The target was a recombinase family protein from Streptomyces, possibly a single domain of it.

Target sequence: MRIPAQMRRHLPPSTAAYLRCYPYDAAGMPHHHWALDAYARHLNLPLPVVYFDNGRRVHRPEFKRLVRSVAGGQHDIVLIPGPWVFDLHAEQAEQRLRVLTVLGCQVVELPRPPW

Starting nanobody, numbered sequentially along the chain: QVQLQESGGGLVQAGGSLRLSCAASGTTFIILRMGWYRQAPGKEREFVATINSGGIAQYADSVKGRFTISRDNAKNTVYLQMNSLKPEDTAVYYCAVIVFRPVGSTYWGQGTQVTVSS

Backbone model:
């Protein structure tokens, strides 16, 4: 039996993650995915729903899908490995971060490892 | 810890309105989401409405168009405006909040009784 949609409106928080693979960073992606999962577990959050964009794509279809989901109230927290997932240029990265936070989603960056 | 205080319940005739309030107090916390659940006698607790810190609301199908959730972030207070009440809305209404600190913690109020007479 499936739980009705109303019963799935739940606690604890619904968690997302946003990842972006730039052409020269493909080898690092399993590390970022592992780190996001580990940090979610450290914080006692559900494993995140991952939104992943290929770094060559200017239009960022998965970021747009994430925004639509947040606007629909689906996620309370978005985990990221760093703000560079939004853009390599700081001003544009900040703009995308603000889109999510204005919609009421907390954006959480992974702790920076000393290594 | 977060403490929740609900108010605004009571007895009302069918077709009437009530406004529930729930104030969150306690030590330092960031409230990610506030919501209302209800439990009728002999039934399981069910979702009614939720609202995030940006004001994005979601509703159970059974209350859409009749109930409105809102929040005042400065007062850490959530409201549920209940219009066009029906006898099947009779239940204990519980406030719930999700906080970021401690991460992902959920707190529940004691509940407030709403009774809708035919």
């Amino acid at each position: 039996m499936r739980i009705p949609a109303q019963m799935r409106r739940h606690l604890p928080p619904s968690t997302a993650a946003y990842l972006r693979c730039y052409p020269y960073d493909a080898a690092g992606m399993p590390h970022h995915h592992w780190a996001l999962d580990a940090y979610a577990r450290h914080l006692n959050l559900p494993l995140p729903v991952v939104y992943f964009d290929n770094g060559r794509r200017v239009h960022r279809p998965e970021f747009k899908r994430l925004v639509r989901s947040v606007a629909g109230g689906q996620h309370d927290i978005v985990l990221i490995p760093g703000p560079w997932v939004f853009d390599l240029h700081a001003e544009q990265a900040e703009q995308r971060l603000r889109v999510l936070t204005v919609l009421g989603c907390q954006v959480v960056e992974l702790p920076r490892p000393p290594w | 810890q977060v403490q929740l205080q609900e108010s605004g319940g009571g007895l009302v005739q069918a077709g009437g309105s009530l406004r529930l309030s729930c104030a969150a107090s306690g030590t330092t916390f960031i409230i990610l989401r506030m919501g209302w659940y209800r439990q009728a006698p002999g039934k399981e607790r069910e979702f009614v409405a939720t609202i995030n810190s940006g004001g994005i609301a979601q509703y159970a199908d059974s209350v859409k168009g009749r109930f409105t959730i809102s929040r005042d972030n400065a007062k850490n207070t959530v409201y549920l405006q209940m219009n066009s009440l029906k006898p099947e809305d009779t239940a204990v209404y519980y406030c719930a909040v999700i906080v970021f600190r401690p991460v992902g913690s959920t707190y529940w109020g004691q509940g407030t009784q709403v009774t809708v007479s035919s």

Every structure and outcome below reflects a computed prediction of the interface, and none was measured in a laboratory.

## Variant 1: R33Q

R33Q was predicted to compromise binding relative to the starting design. In the binder's CDR1 loop, R33 had formed a salt bridge with target D76 and a hydrogen bond to the backbone of target G73. With glutamine there, the binder could not be placed reliably. Glutamine can donate hydrogen bonds but is shorter and uncharged, so it was probably a poor substitute beside the acidic D76.

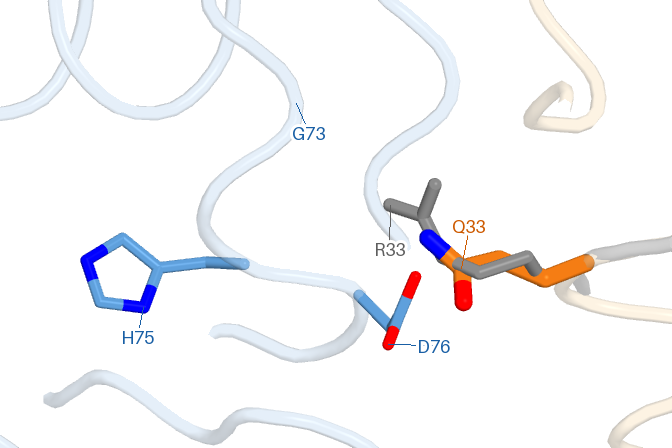
R33Q laid onto the earlier design's pose near target G73, H75 and D76, with the old side chain in gray, the new one in orange and the target's residues in blue. Each close-up shows one of several predicted models, with close polar atoms joined by dashes; the text counts only contacts that most of the models share.

## Variant 2: R33N

The predicted effect of R33N on binding, judged against the starting design, was a reduction. Asparagine carries the same neutral amide as glutamine on an even shorter side chain, and it too left the binding arrangement uncertain. Arginine's reach and charge may both have mattered for engaging target G73 and D76 at once.

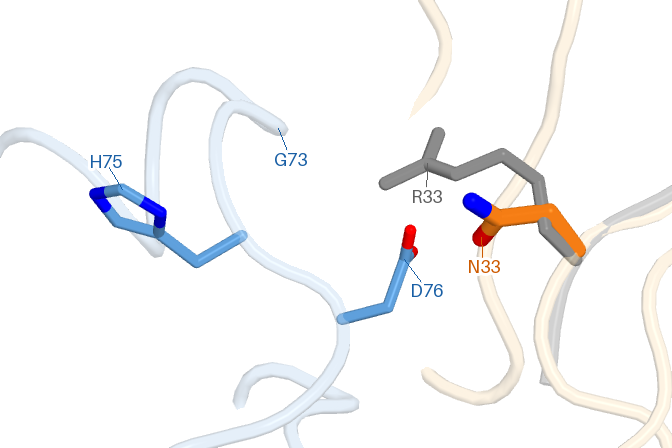
R33N laid onto the earlier design's pose near target G73, H75 and D76.

## Variant 3: G54T

With G54T, the binder underperformed the starting design in the prediction. Binder G54, in CDR2, had only grazed target V102, L103 and G104, and no dependable complex emerged with threonine. Its hydroxyl may have been ill suited to this largely nonpolar patch, since burying a polar group without a partner is costly.

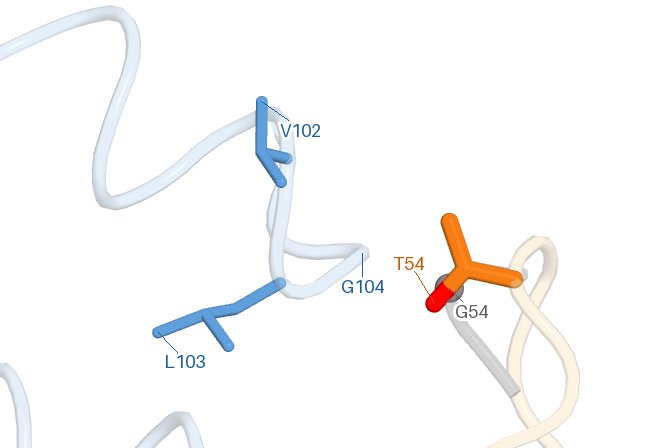
G54T beside target V102, L103 and G104.

## Variant 4: N52R

In the modelling, N52R appeared to weaken binding. Binder N52, also in CDR2, had made a hydrogen bond to the backbone of target L103, whereas the arginine variant had no well-defined position on the target. Backbone atoms have little freedom to adjust to a partner, so this bond may have depended on asparagine's short length.

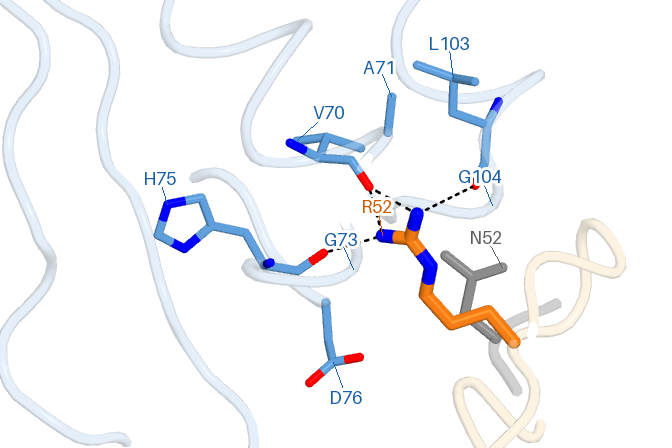
N52R near target A71, G73, D76, L103 and G104.

## Variant 5: I56K

Compared with the starting design, I56K lowered predicted binding. Binder I56 in CDR2 had rested lightly against target V70, A71, G72, G73 and L103. With lysine, the way the proteins met became unclear. None of those target residues offers a negative charge, so the replacement plausibly traded a compatible hydrophobic group for an unpaired positive one.

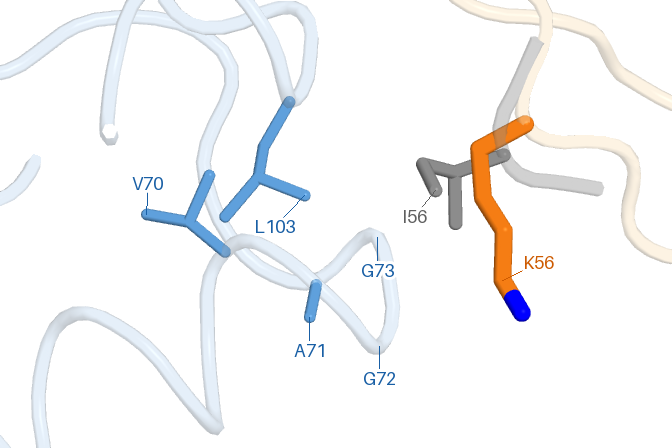
I56K beside target V70, A71, G72, G73 and L103.

## Variant 6: S53F

The binder carrying S53F was expected to bind less well than the starting design. S53 in its CDR2 had formed a hydrogen bond to the backbone of target G104. Phenylalanine cannot make that side-chain bond, and the variant yielded no trustworthy arrangement. A large ring may also have been hard to accommodate so near the target's backbone.

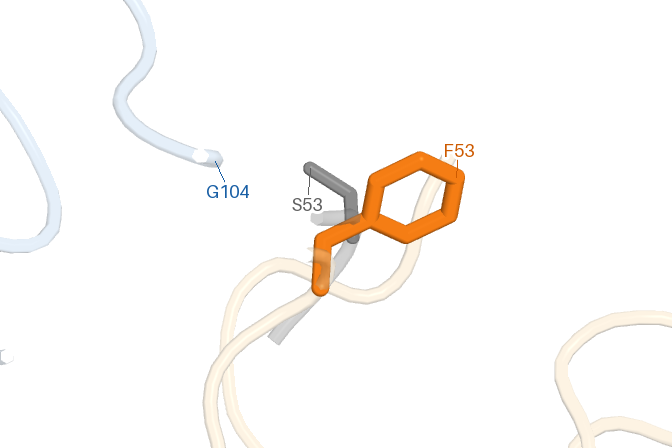
S53F beside target G104.

## Variant 7: Q58D

Q58D appeared to be neutral for predicted binding. Binder Q58 in CDR2 had made a hydrogen bond to the backbone of target G72. Aspartate instead formed a salt bridge with target R9 and both touched and hydrogen-bonded to target H10, while binder framework residue W108 gained contact with target M1.

The new contacts brought no clear advantage, perhaps because an exposed salt bridge competes with water and an existing bond was given up. The starting design remained the best design so far.

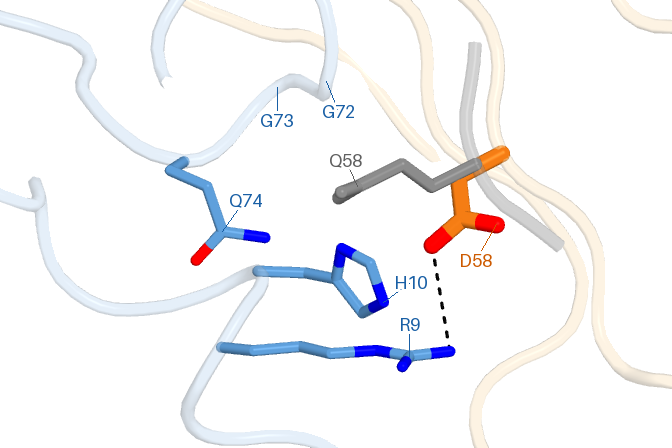
Q58D near target R9, H10, G72, G73 and Q74.

## Variant 8: G54H

The computed effect of G54H, measured against the starting design's prediction, was weaker binding. Where binder G54 had lightly met target V102, L103 and G104, histidine introduced a bulky, polar ring, and the complex could not be modelled with confidence. As with threonine, polarity may have been unwelcome, although size could also have contributed.

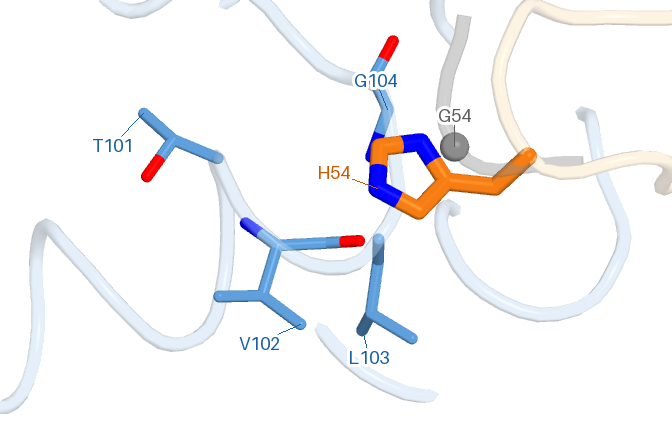
G54H beside target T101, V102, L103 and G104.

## Variant 9: R33Y

With R33Y, the binder fell below the starting design in predicted binding. Tyrosine is long and can donate a hydrogen bond, but it cannot reproduce arginine's salt bridge with target D76, and its rigid ring would not easily follow the same path to target G73. As with the two amides, no reliable placement resulted.

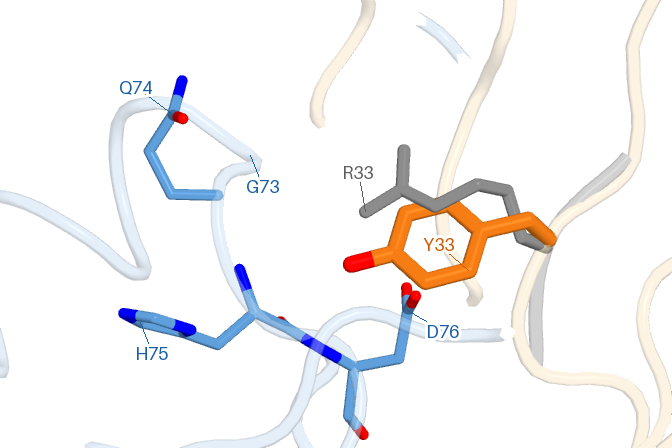
R33Y laid onto the earlier design's pose near target G73, Q74, H75 and D76.

## Variant 10: Q58E

The prediction suggested that Q58E impaired binding. Glutamate keeps glutamine's shape but loses the amide hydrogens that could bond to the backbone of target G72, and the binder's position became uncertain. Charge alone was an unlikely explanation, because aspartate had been tolerated. The longer acid may have been unable to adopt aspartate's alternative contacts with target R9 and H10.

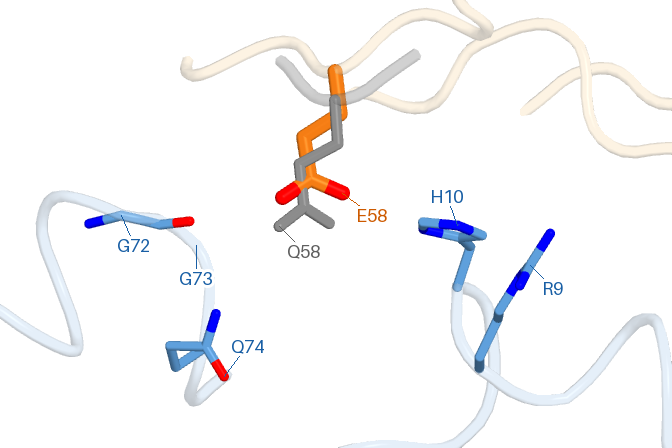
Q58E near target R9, H10, G72, G73 and Q74.

## Variant 11: F100Y

Relative to the starting design, F100Y reduced predicted binding. Binder F100 in CDR3 had lain against I77, Q106 and V108, all in strands of the target. Tyrosine adds only a hydroxyl, yet no convincing complex was obtained. That group may have lacked either room or a polar partner on this mostly hydrophobic surface.

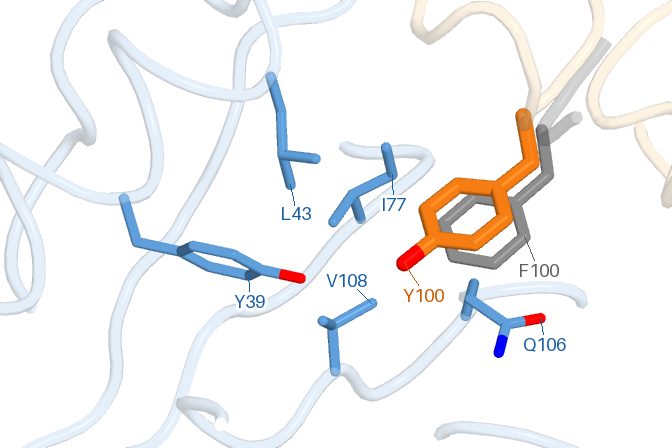
F100Y among target Y39, L43, I77, Q106 and V108.

## Variant 12: G54V

With G54V, the binder outperformed the starting design in the prediction. Valine turned glycine's glancing contact into firm packing against target L103 and G104. Elsewhere, binder L32 and R33 gained contact with target D76, and binder Y37 with target H10. Binder S53 lost its hydrogen bond to target G104, and binder V103 lost contact with target L45.

Valine is nearly the same shape as threonine, with a methyl in place of the hydroxyl. Their opposite outcomes suggested that this site rewarded a compact, nonpolar side chain. G54V was carried forward as the best design so far.

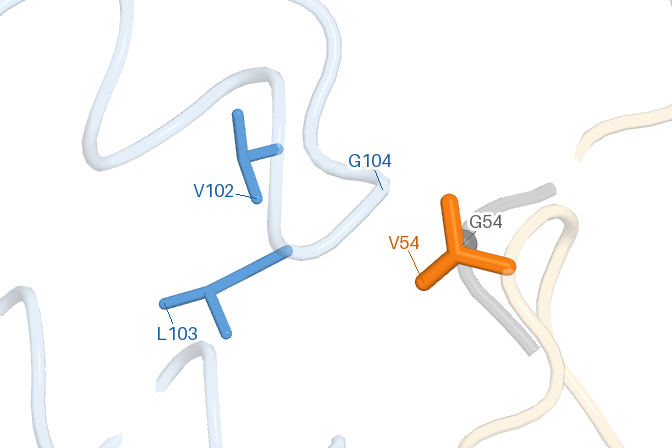
G54V beside target V102, L103 and G104.

## Variant 13: N52I

Added to the G54V design, N52I appeared to compromise predicted binding severely. Isoleucine has no polar side-chain group to replace the hydrogen bond from binder N52 to the backbone of target L103, and the variant's placement was unreliable. Together with N52R, this pointed to a need for a short polar residue, even though hydrophobic packing had helped just two positions away.

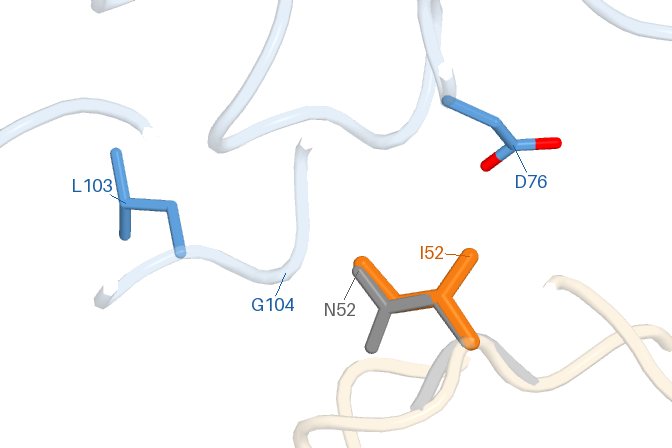
N52I laid onto the earlier design's pose near target D76, L103 and G104.

## Variant 14: G104A

The predicted effect of G104A in the binder's CDR3, judged against the best design so far, was an improvement. Binder G104 had made a backbone-to-backbone hydrogen bond with target L43. Alanine kept it, added a hydrogen bond from its own backbone to target N44, and nestled against target L45.

The methyl group probably filled a small hydrophobic space, and alanine's more restricted backbone may have steadied the loop. The replacement was kept, making G54V/G104A the best design so far.

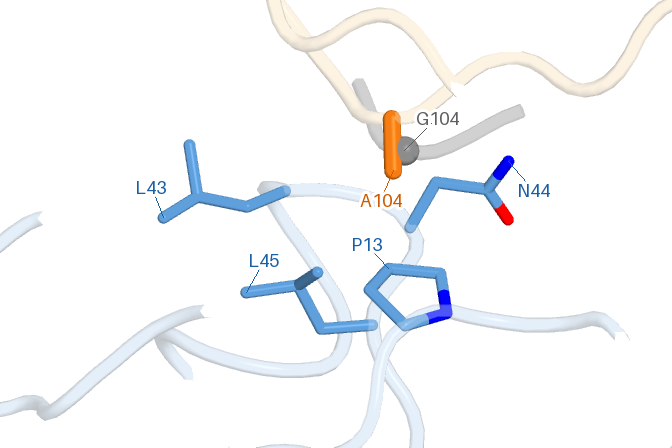
Binder G104A near target P13, L43, N44 and L45.

## Variant 15: S53Y

The binder with S53Y performed far below the best design so far in the prediction. By this stage, binder S53 only brushed target G104, and tyrosine made no consistent contact with the target. Losing so faint a contact does not explain the size of the drop. Since phenylalanine had also fared poorly, a large ring may have disturbed the shape or approach of CDR2.

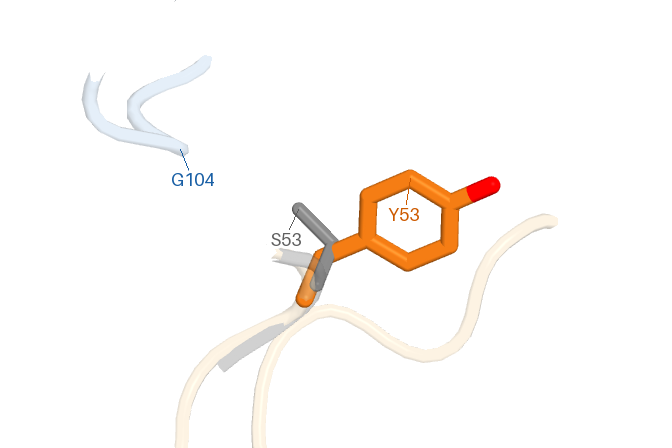
S53Y beside target G104.

## Variant 16: Q58N

In the modelling, Q58N appeared to leave binding about the same. In the best design so far, binder Q58 rested against target G73, while asparagine instead made a hydrogen bond to the backbone of target G72. As with aspartate, one contact was exchanged for another without evident benefit, and the replacement was not carried forward.

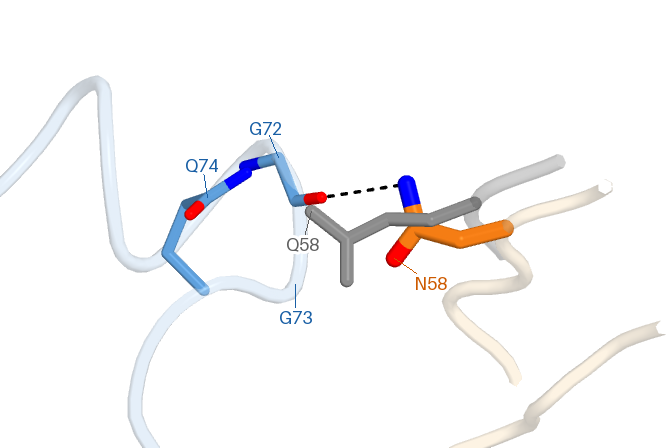
Q58N beside target G72, G73 and Q74.

## Variant 17: F100I

Against the best design so far, F100I lowered predicted binding. Binder F100 now spanned target L43, L45, I77, Q106 and V108, whereas isoleucine only skimmed I77 and Q106. Binder V103 also lost contact with target N44. Hydrophobicity alone was apparently insufficient. Taken with F100Y, the result suggested that the site suited a broad, flat ring without a polar tip.

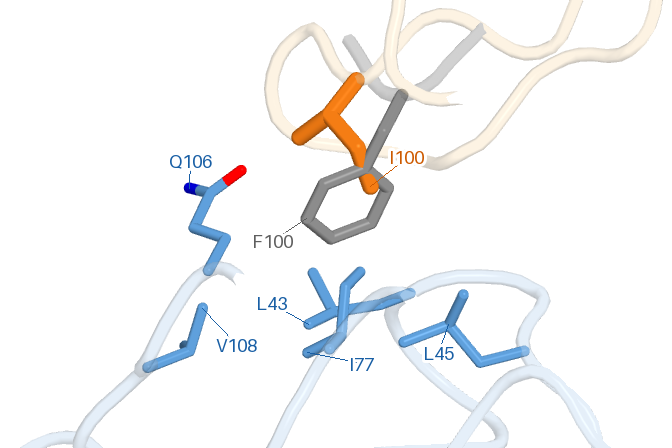
F100I among target L43, L45, I77, Q106 and V108.

## Variant 18: I98Y

With I98Y, the binder was predicted to outperform the best design so far. In that design, I98 in CDR3 contacted only target L11, while tyrosine covered L11, P12 and P13. Aromatic rings often stack well against prolines, which plausibly accounted for the gain.

The improvement came despite binder R33 losing its hydrogen bond to target G73, binder I56 its contact with target A71, and binder Q58 its contact with target G73. G54V/I98Y/G104A became the best design so far.

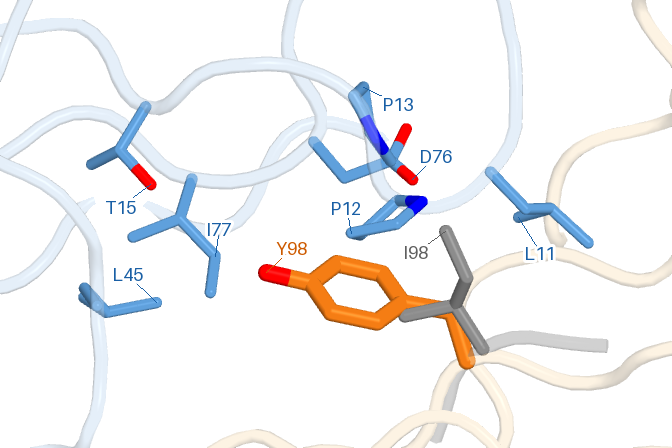
I98Y near target L11, P12, P13, L45, D76 and I77.

## Variant 19: R33K

R33K appeared to weaken predicted binding sharply relative to the best design so far. Binder R33 had lain against target L11, P13 and D76 and formed a salt bridge with D76. Lysine kept the bridge and the D76 contact, but touched P12 instead of L11 and P13. Binder Y37 lost its hydrogen bond to the backbone of target L11, although binder F100 gained contact with target L45.

Positive charge was therefore not enough. Arginine's broad, flat end group probably also supplied packing and helped to position its neighbours, so it was retained.

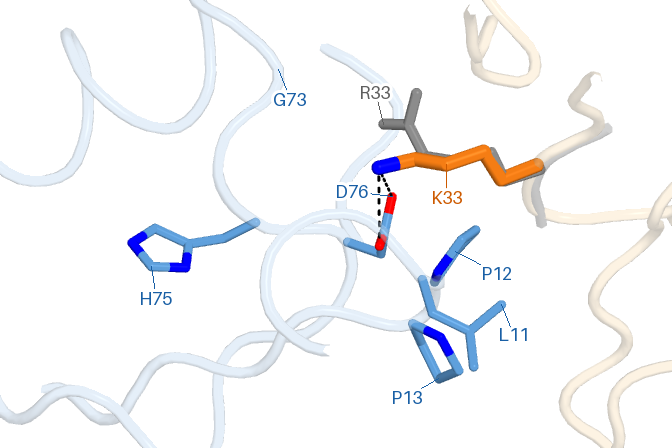
R33K near target L11, P12, P13, G73, H75 and D76.

## The resulting design

The best design overall carried G54V/I98Y/G104A. It was predicted to bind far better than the starting nanobody, although confidence in its modelled interface was only moderate.

Final sequence: QVQLQESGGGLVQAGGSLRLSCAASGTTFIILRMGWYRQAPGKEREFVATINSVGIAQYADSVKGRFTISRDNAKNTVYLQMNSLKPEDTAVYYCAVYVFRPVASTYWGQGTQVTVSS

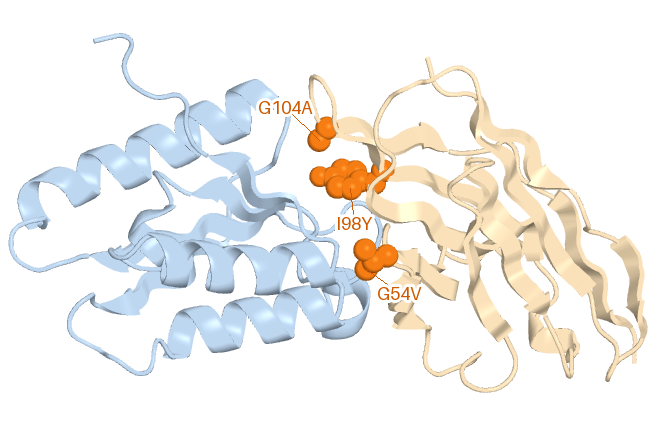
The whole final complex, with the target in pale blue, the binder in pale orange and the side chains that differ from the start as orange spheres.

## What the predictions favored

Around the target's H10 to P13 loop and D76, the predictions favored arginine at binder position 33, providing both a salt bridge and packing, and tyrosine at 98 to cover L11 and the two prolines. Binder L32 lay against target D76 and I77, while framework residues Y37 and F47 met target L11 and H10, respectively, though none of these three was varied.

In CDR3, they favored phenylalanine at 100 for the surface formed by target L43, I77, Q106 and V108, and a small alanine at 104 to touch target L45 while bonding through its backbone. In CDR2, they favored asparagine at 52 for the backbone of target L103, a small residue at 53, and nonpolar valine and isoleucine at 54 and 56. Position 58 accepted glutamine, asparagine or aspartate about equally.

The changes to avoid, on these predictions, were replacing binder R33, even with lysine, or N52, and placing aromatic rings at 53, polar side chains at 54, lysine at 56, glutamate at 58, or tyrosine or isoleucine at 100. The modelled gains came from extending close packing while preserving the salt bridge to target D76 and the hydrogen bonds to the backbones of target L43 and L103.